# Nanobody design against a Tox-ART-HYD1 domain-containing protein

Target, a Tox-ART-HYD1 domain-containing protein from Gammaproteobacteria: MSCTRVRHYTNRKGSTAIKESGMIKAQDNNRFYVELANKKPLNQLEAETKYRIKEGRGRDYVETDVPTELLEWKVNPAYHTKELTVKGDVFLKNPEIIQRK

Starting nanobody, numbered sequentially along the chain: QVQLQESGGGSVQAGGSLKLSCAASGRTFSIKFMGWFRQAPGQDREFVATINSAGNSLYADSVKGRFTISRDNAKNTGYLQMNSLKPEDTAVYYCAASVRFGGWLAEDYDYWGQGTQVTVSS

Co-folded model of the target and the binder:
């Protein structure tokens, strides 16, 4: 079983909840949004702009290994951009949780 | 270093309930995950549910809403409450434990019990 290292941007409440629970929970569409952790993390403004996430939700990030078969690129119908998602909830594996400021 | 013993298996009619227990002994303070897997004859071992030391759980889609995993850290015991049982749930159920990581993959678990038979008849 192969794993891929991903990065999930979130706000302080989200990163704290992930740290306490040891898992990232899926959103209403049974997925959560990530980028590949193969490049330098974006700062808050860059992440919020690039991924069109609400102000404050690019502040912190969590890196973790996830099973590669749970990754799926999805096209956002409103903006015609590709978004990388992970299906379902995952427990953290080899995590790095960065709370910035 | 950790030994696991399942109990609570048996035979039940479809729609019925069973509660499995997994007693851990040895260096139990190191257990981060307790999970349940099952194996029907002629099939590979299948993930059922897992729970970490903070009480957060993950379930296979086939059992969501019917099964509940829990643990009592003071007693070093994990539980699997199985409701609305179906003939397709018939299998040997194995308890597993891990000291590092324990998602839905069997290879993530370091310690295994001997298994307990669950049989659901129609």
């Amino acid at each position: 079983m192969s794993c891929t290292r991903v990065r999930h941007y979130t706000n302080r409440k989200g990163s704290t909840a992930i740290k306490e629970s040891g898992m990232i929970k899926a959103q209403d569409n049974n997925r959560f949004y990530v980028e590949l952790a193969n490049k330098k993390p974006l700062n808050q403004l860059e992440a919020e702009t690039k991924y069109r996430i609400k102000e404050g939700r690019g502040r912190d990030y969590v890196e973790t290994d996830v099973p590669t078969e749970l990754l799926e690129w999805k096209v956002n119908p409103a903006y015609h951009t590709k978004e990388l998602t992970v299906k379902g909830d995952v427990f953290l594996k080899n995590p790095e949780i960065i709370q910035r400021k | 270093q950790v030994q696991l013993q399942e109990s609570g298996g048996g035979s039940v009619q479809a729609g019925g309930s069973l509660k499995l227990s997994c007693a851990a002994s040895g260096r139990t303070f190191s257990i981060k995950f307790m999970g349940w897997f099952r194996q029907a004859p002629g099939q590979d071992r299948e993930f059922v549910a897992t729970i970490n030391s903070a009480g957060n759980s993950l379930y296979a889609d086939s059992v969501k809403g019917r099964f509940t995993i829990s643990r009592d850290n003071a007693k070093n015991t994990g539980y699997l409450q199985m409701n609305s049982l179906k003939p397709e749930d018939t299998a040997v159920y194995y308890c597993a434990a891990s000291v590092r990581f324990g998602g839905w993959l069997a290879e993530d678990y370091d310690y295994w019990g001997q298994g307990t038979q669950v049989t659901v008849s129609s």

All structures and binding effects here are computed, and only experiments could confirm them.

## The CDR2 and CDR3 loops

The first mutant gives the nanobody tyrosine in place of Asn56, glycine in place of Val99 and tyrosine in place of Leu105. The modelled interaction gets much stronger, and this becomes the working design. In CDR2, Asn56 lay against the target's Ser21, while the larger Tyr56 also reaches Met23, which the binder's Leu58 now meets too. In CDR3, Leu105 rested on the target's Met1. Tyr105 keeps that contact, adds Pro67 and hydrogen-bonds to Glu69, although the binder's Trp104 loses touch with that glutamate. Position 99 has no steady contact either way. The tyrosines plausibly help by covering more surface, but their effects cannot be separated.

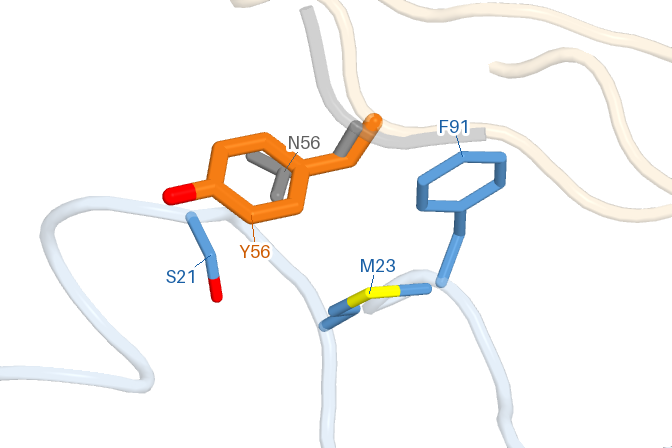
Tyrosine in place of Asn56, with the old side chain gray, the new one orange and the target's Ser21, Met23 and Phe91 blue. The close-ups each come from a single predicted structure, whose polar contacts are dashed; the description keeps to bonds found in a majority of the models.

Next come leucine in place of Ala54, alanine in place of Ser57 and arginine in place of Trp104. The set is predicted to be helpful and is carried into the working design. Trp104 lay against the target's Pro67 and Leu70, whereas the long, polar Arg104 hydrogen-bonds to the backbone of Asp89. The binder's Tyr105 also settles against the target's Glu69. Before and after, position 54 only grazes the target's Glu20, and position 57 its Met23 and Phe91. The CDR3 rearrangement is thus the most visible explanation, though an unproven one.

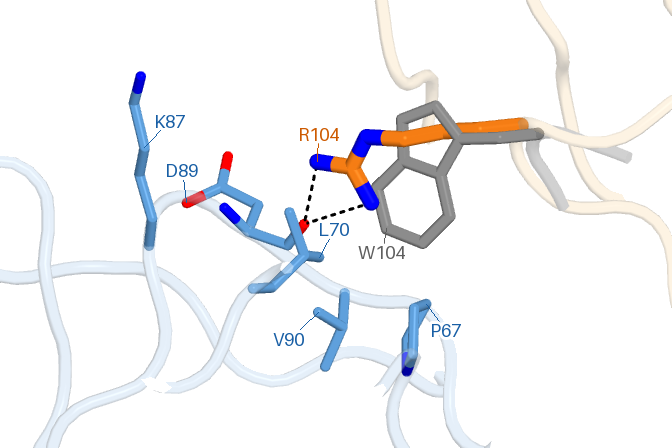
Arginine in place of Trp104, with the target's Pro67, Leu70, Lys87, Asp89 and Val90.

With valine in place of Leu54, isoleucine in place of Tyr56 and isoleucine in place of Leu58, the modelled interaction gets far weaker, and the working design stays. No reliable placement emerges for this mutant, so only the old contacts offer clues. Tyr56 covered the target's Ser21 and Met23, and Leu58 spanned Met23, Asp89 and Phe91. The new residues are all hydrophobic but branch close to the backbone, which suggests that shape matters to CDR2 as well as greasiness.

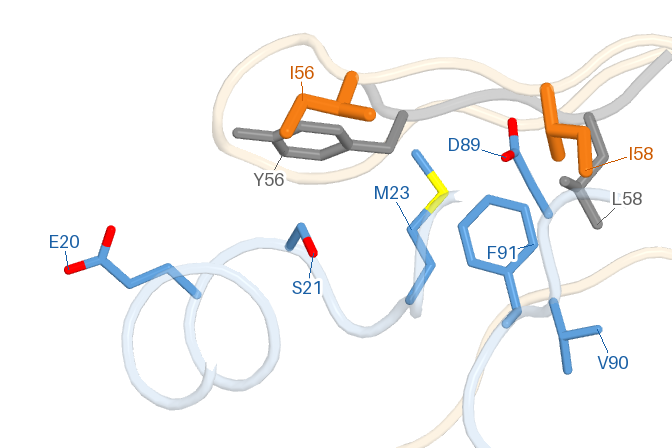
Isoleucine in place of both Leu58 and Tyr56, with the target's Ser21, Met23, Asp89 and Phe91.

Glutamate in place of Leu54, tryptophan in place of Leu58 and leucine in place of Tyr105 are together predicted to be very harmful, and are dropped. The binding arrangement becomes uncertain. Glu54 would bring a negative charge near the target's Glu20, and tryptophan may be too bulky for the spot Leu58 fills by Phe91. Restoring leucine at 105 removes the hydroxyl that can bond to the target's Glu69.

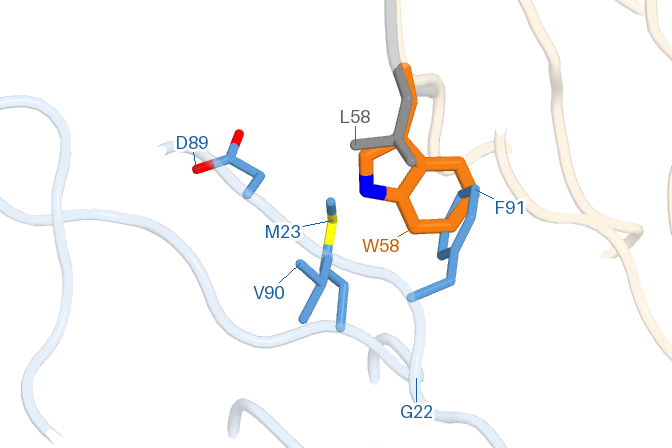
Tryptophan in place of Leu58, laid onto the working design's pose, with the target's Met23, Asp89 and Phe91.

## Around the target's Phe91 and N-terminus

Another mutant carries leucine in place of Ala57, isoleucine in place of Gly102 and leucine in place of Glu107. Its modelled interaction is much weaker, so the working design is unchanged. Ala57 and Gly102 both just brushed the target's Phe91, and there may be little room for larger residues. Glu107 hydrogen-bonded to the backbone of the target's Met1, which a leucine side chain cannot do. Without a dependable model of the complex, these remain inferences.

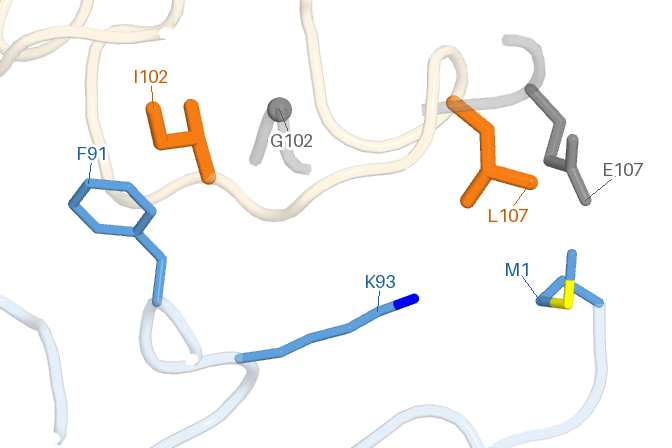
Isoleucine in place of Gly102 and leucine in place of Glu107, with the target's Met1, Phe91 and Lys93.

Putting proline in place of Phe33, tyrosine in place of Phe101 and tyrosine in place of Arg104 is predicted to be strongly harmful, and none is kept. The mutant cannot be positioned with confidence. Phe33 in CDR1 and Phe101 in CDR3 both leaned on the target's Phe91, with Phe101 extending to Leu92 and Lys93. Proline removes a ring from this aromatic cluster and constrains the backbone, while Tyr104 may be unable to reproduce arginine's bond to the target's Asp89.

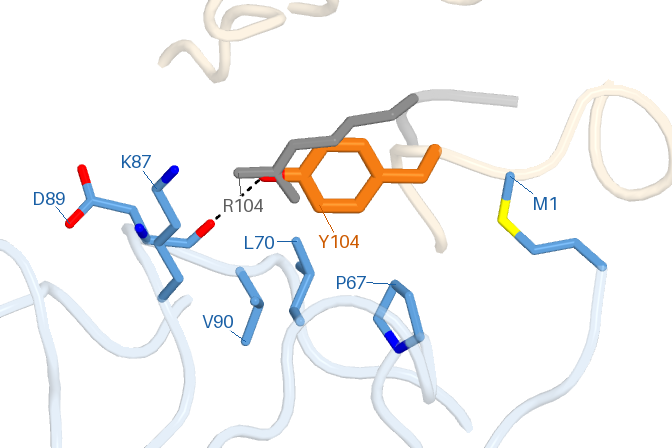
Tyrosine in place of Arg104, with the target's Pro67, Leu70, Lys87 and Asp89.

The modelled interaction becomes far weaker when the working design takes isoleucine in place of Tyr56, glutamate in place of Leu58 and arginine in place of Tyr105. The mutant has no clear binding mode and is discarded. Glu58 would put a charge against the target's hydrophobic Met23 and Phe91, close to the like-charged Asp89. Arg105 could in principle pair with the target's Glu69, but it lacks the ring that rested on Met1 and Pro67.

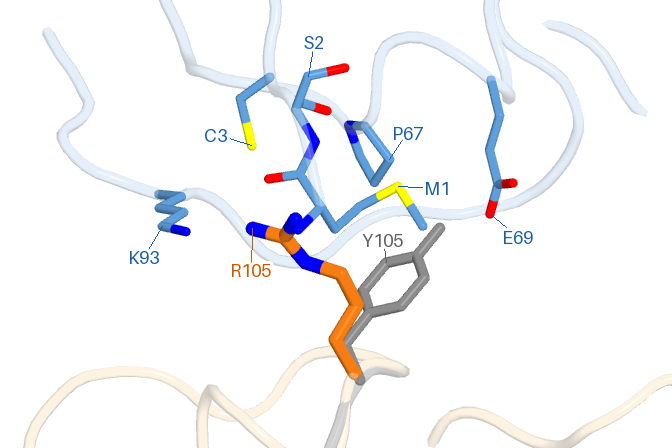
Arginine in place of Tyr105, laid onto the working design's pose, with the target's Met1, Pro67 and Glu69.

Aspartate in place of Tyr56, leucine in place of Phe101 and lysine in place of Tyr105 make a mutant whose changes are predicted to be very harmful. It is set aside, with its position on the target unresolved. The binder loses aromatic rings facing the target's Met23, Phe91 and Pro67 all at once. Charged groups and a smaller leucine probably make poor substitutes for those broad surfaces.

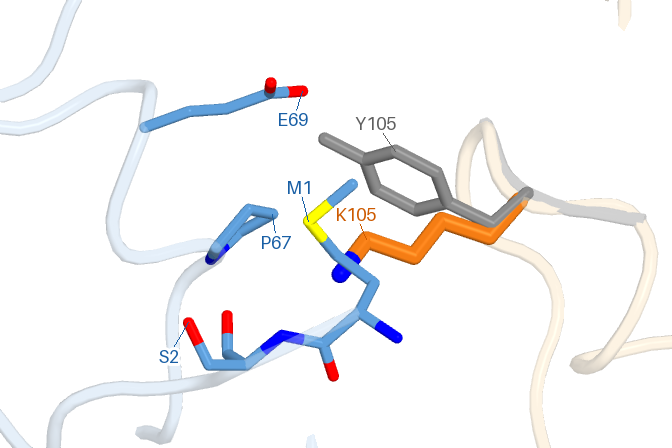
Lysine in place of Tyr105, laid onto the working design's pose, with the target's Met1, Pro67 and Glu69.

For tyrosine in place of Phe33, methionine in place of Thr50 and arginine in place of Tyr105, the modelled interaction is much weaker and the working design stands. Phe33 and CDR2's Thr50 both touched the target's Phe91, so an added hydroxyl and a longer side chain could crowd it. No trustworthy structure is available to check this, and losing Tyr105's contacts with the target's Met1, Pro67 and Glu69 could matter as much.

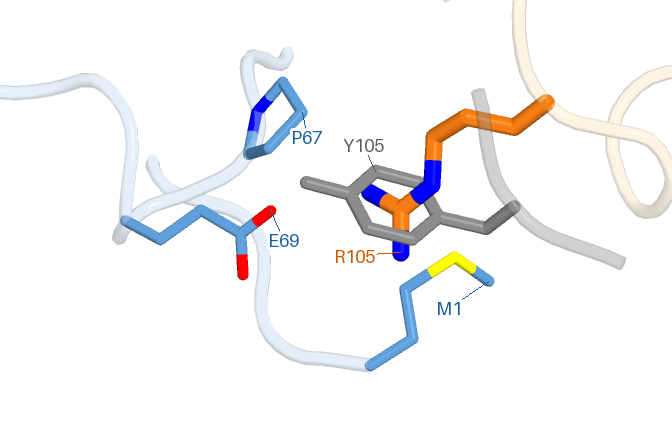
Arginine in place of Tyr105, with the target's Met1, Pro67 and Glu69.

A mutant combining glutamine in place of Thr50, alanine in place of Tyr56 and tyrosine in place of Phe101 has a far weaker modelled interaction and is not adopted. Its placement is uncertain even though Tyr105 is intact. Alanine probably cannot cover the target's Ser21 and Met23 as Tyr56 did. Gln50 and Tyr101 each add bulk and a polar tip near the target's Phe91, where hydrogen-bond partners may be lacking.

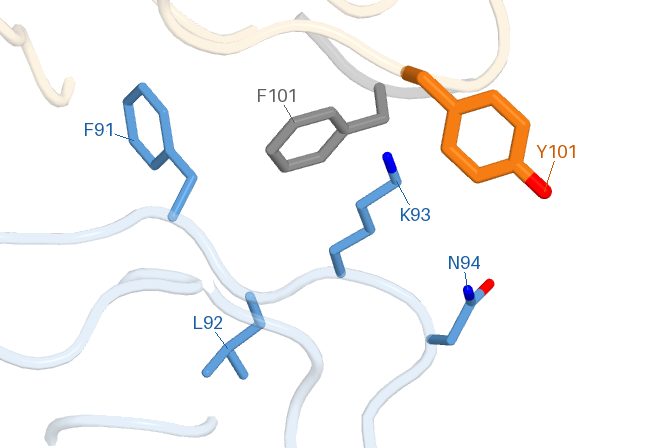
Tyrosine in place of Phe101, laid onto the working design's pose, with the target's Phe91, Leu92 and Lys93.

## The flanking patches at Ser21 and Glu69

Isoleucine in place of Tyr56, asparagine in place of Tyr105 and tyrosine in place of Asp108 are predicted to be highly harmful as a group. They yield no convincing complex and go no further. Asp108 had no steady contact with the target, so the missing tyrosines are the likelier cause. Asparagine can form hydrogen bonds, but it may be too short to reach the target's Glu69 while covering Met1 and Pro67.

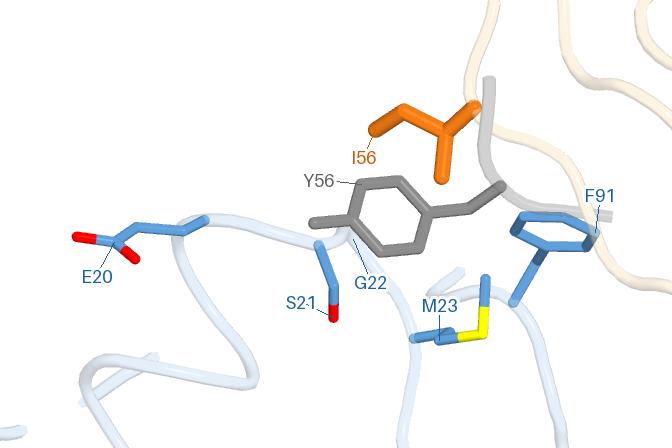
Isoleucine in place of Tyr56, with the target's Ser21, Met23 and Phe91.

With tyrosine in place of Leu54, methionine in place of Phe101 and serine in place of Tyr105, the modelled interaction gets much weaker, and the working design is retained. Here the new contacts can be read. Tyr54 lies against the target's Ser21 and Gly22, where Leu54 only skimmed Glu20. However, Met101 holds on to Lys93 alone, letting go of Phe91 and Leu92. Ser105 merely brushes Met1, with Pro67 and Glu69 lost. Extra contact at the edge apparently cannot offset these CDR3 losses.

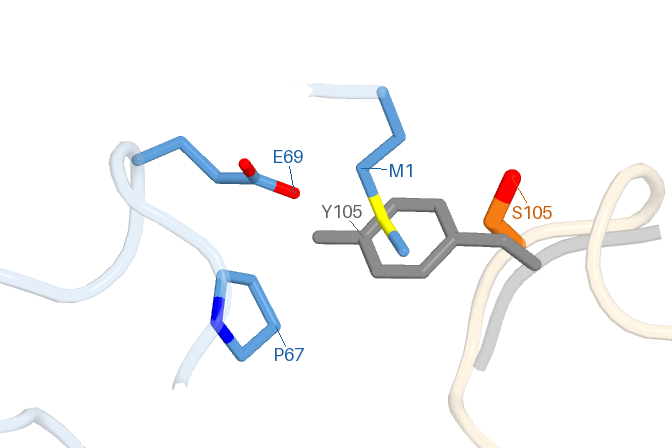
Serine in place of Tyr105, with the target's Met1, Pro67 and Glu69.

Introducing glutamine in place of Leu54, glutamine in place of Glu107 and threonine in place of Asp108 is predicted to be very harmful. The mutant finds no dependable position and is rejected. The old contacts explain this poorly, since Leu54 hardly met the target and Asp108 had no steady partner there. One possibility is that Glu107's bond to the backbone of the target's Met1 benefits from a negative charge, which glutamine lacks.

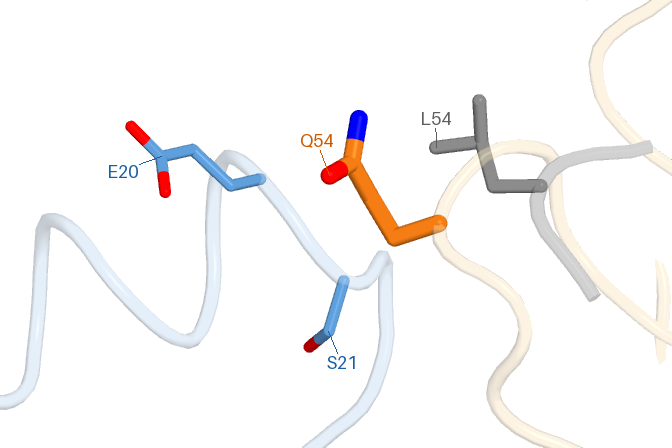
Glutamine in place of Leu54, with the target's Glu20 and Ser21.

Tyrosine in place of Asn52, arginine in place of Tyr105 and proline in place of Glu107 leave the modelled interaction far weaker, so the working design holds. The new arrangement is unclear, but each original residue made a hydrogen bond to the target: Asn52 to the Ser21 backbone, Tyr105 to Glu69 and Glu107 to the Met1 backbone. Asn52 also sat against the target's Phe91, where tyrosine may not fit, and proline could distort CDR3.

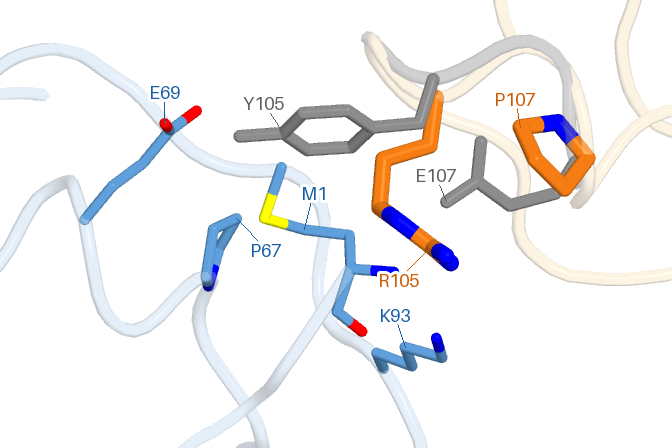
Arginine in place of Tyr105 and proline in place of Glu107, laid onto the working design's pose, with the target's Met1, Pro67 and Glu69.

## The Met23 to Lys93 surface

A mutant with asparagine in place of Tyr56, tryptophan in place of Phe101 and aspartate in place of Glu107 shows a much weaker modelled interaction and is not carried forward. Many contacts nevertheless survive. Asn56 still meets the target's Ser21 and Met23. Trp101 keeps Phe91 and Lys93, exchanging its packing against Leu92 for a hydrogen bond to that residue's backbone. The clearest loss is at Asp107, which has no steady contact and may be too short to reach the target's Met1, though the other changes could share the blame.

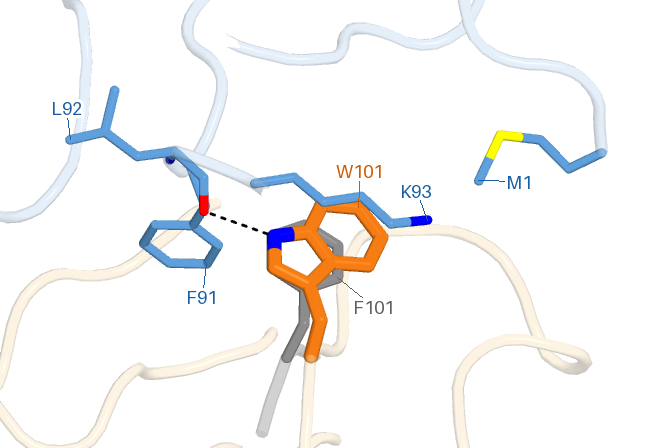
Tryptophan in place of Phe101, with the target's Phe91, Leu92 and Lys93.

Leucine in place of Ala57, phenylalanine in place of Leu58 and glycine in place of Tyr105 are predicted to be severely harmful, and the working design remains as it was. No reliable complex results. The larger CDR2 residues may crowd the target's Met23 and Phe91, while glycine removes the entire side chain that joined the target's Met1, Pro67 and Glu69.

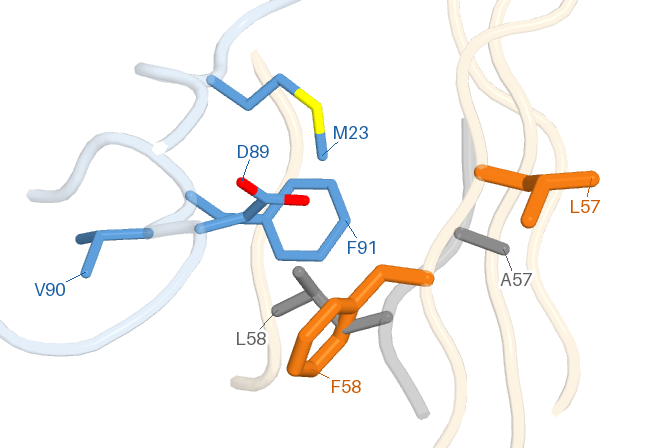
Phenylalanine in place of Leu58 and leucine in place of Ala57, with the target's Met23, Asp89 and Phe91.

## What the target wants from a binder

The best design overall is the second mutant, with a confidently modelled interface and a far stronger predicted interaction than the start. It carries the new residues Leu54, Tyr56, Ala57, Gly99, Arg104 and Tyr105.

Final sequence: QVQLQESGGGSVQAGGSLKLSCAASGRTFSIKFMGWFRQAPGQDREFVATINSLGYALYADSVKGRFTISRDNAKNTGYLQMNSLKPEDTAVYYCAASGRFGGRYAEDYDYWGQGTQVTVSS

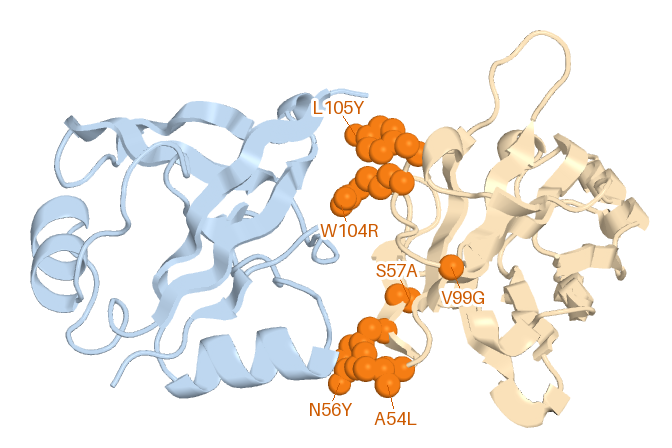
The whole final complex, with the target pale blue, the binder pale orange and the side chains that differ from the start as orange spheres.

Every mutant combines several changes, so preferences at single positions are inferred. The predictions favor surrounding the target's Phe91 with the binder's aromatic Phe33 and Phe101, hydrophobic Leu58, and compact Thr50 and Asn52. On the flanks they favor tyrosines, with Tyr56 over the target's Ser21 and Met23, and Tyr105 covering Met1 and Pro67 while bonding to Glu69. They also favor polar side chains of the right reach for the target's backbone: Asn52 for Ser21, Arg104 for Asp89 and Glu107 for Met1.

The predictions argue against trading either tyrosine for a smaller or charged residue, adding bulk at binder positions 50, 52, 57 or 102, altering the shape or charge of Leu58, and shortening or neutralizing Glu107. Around the target's Phe91, they favor keeping the existing fit over even similar-looking replacements.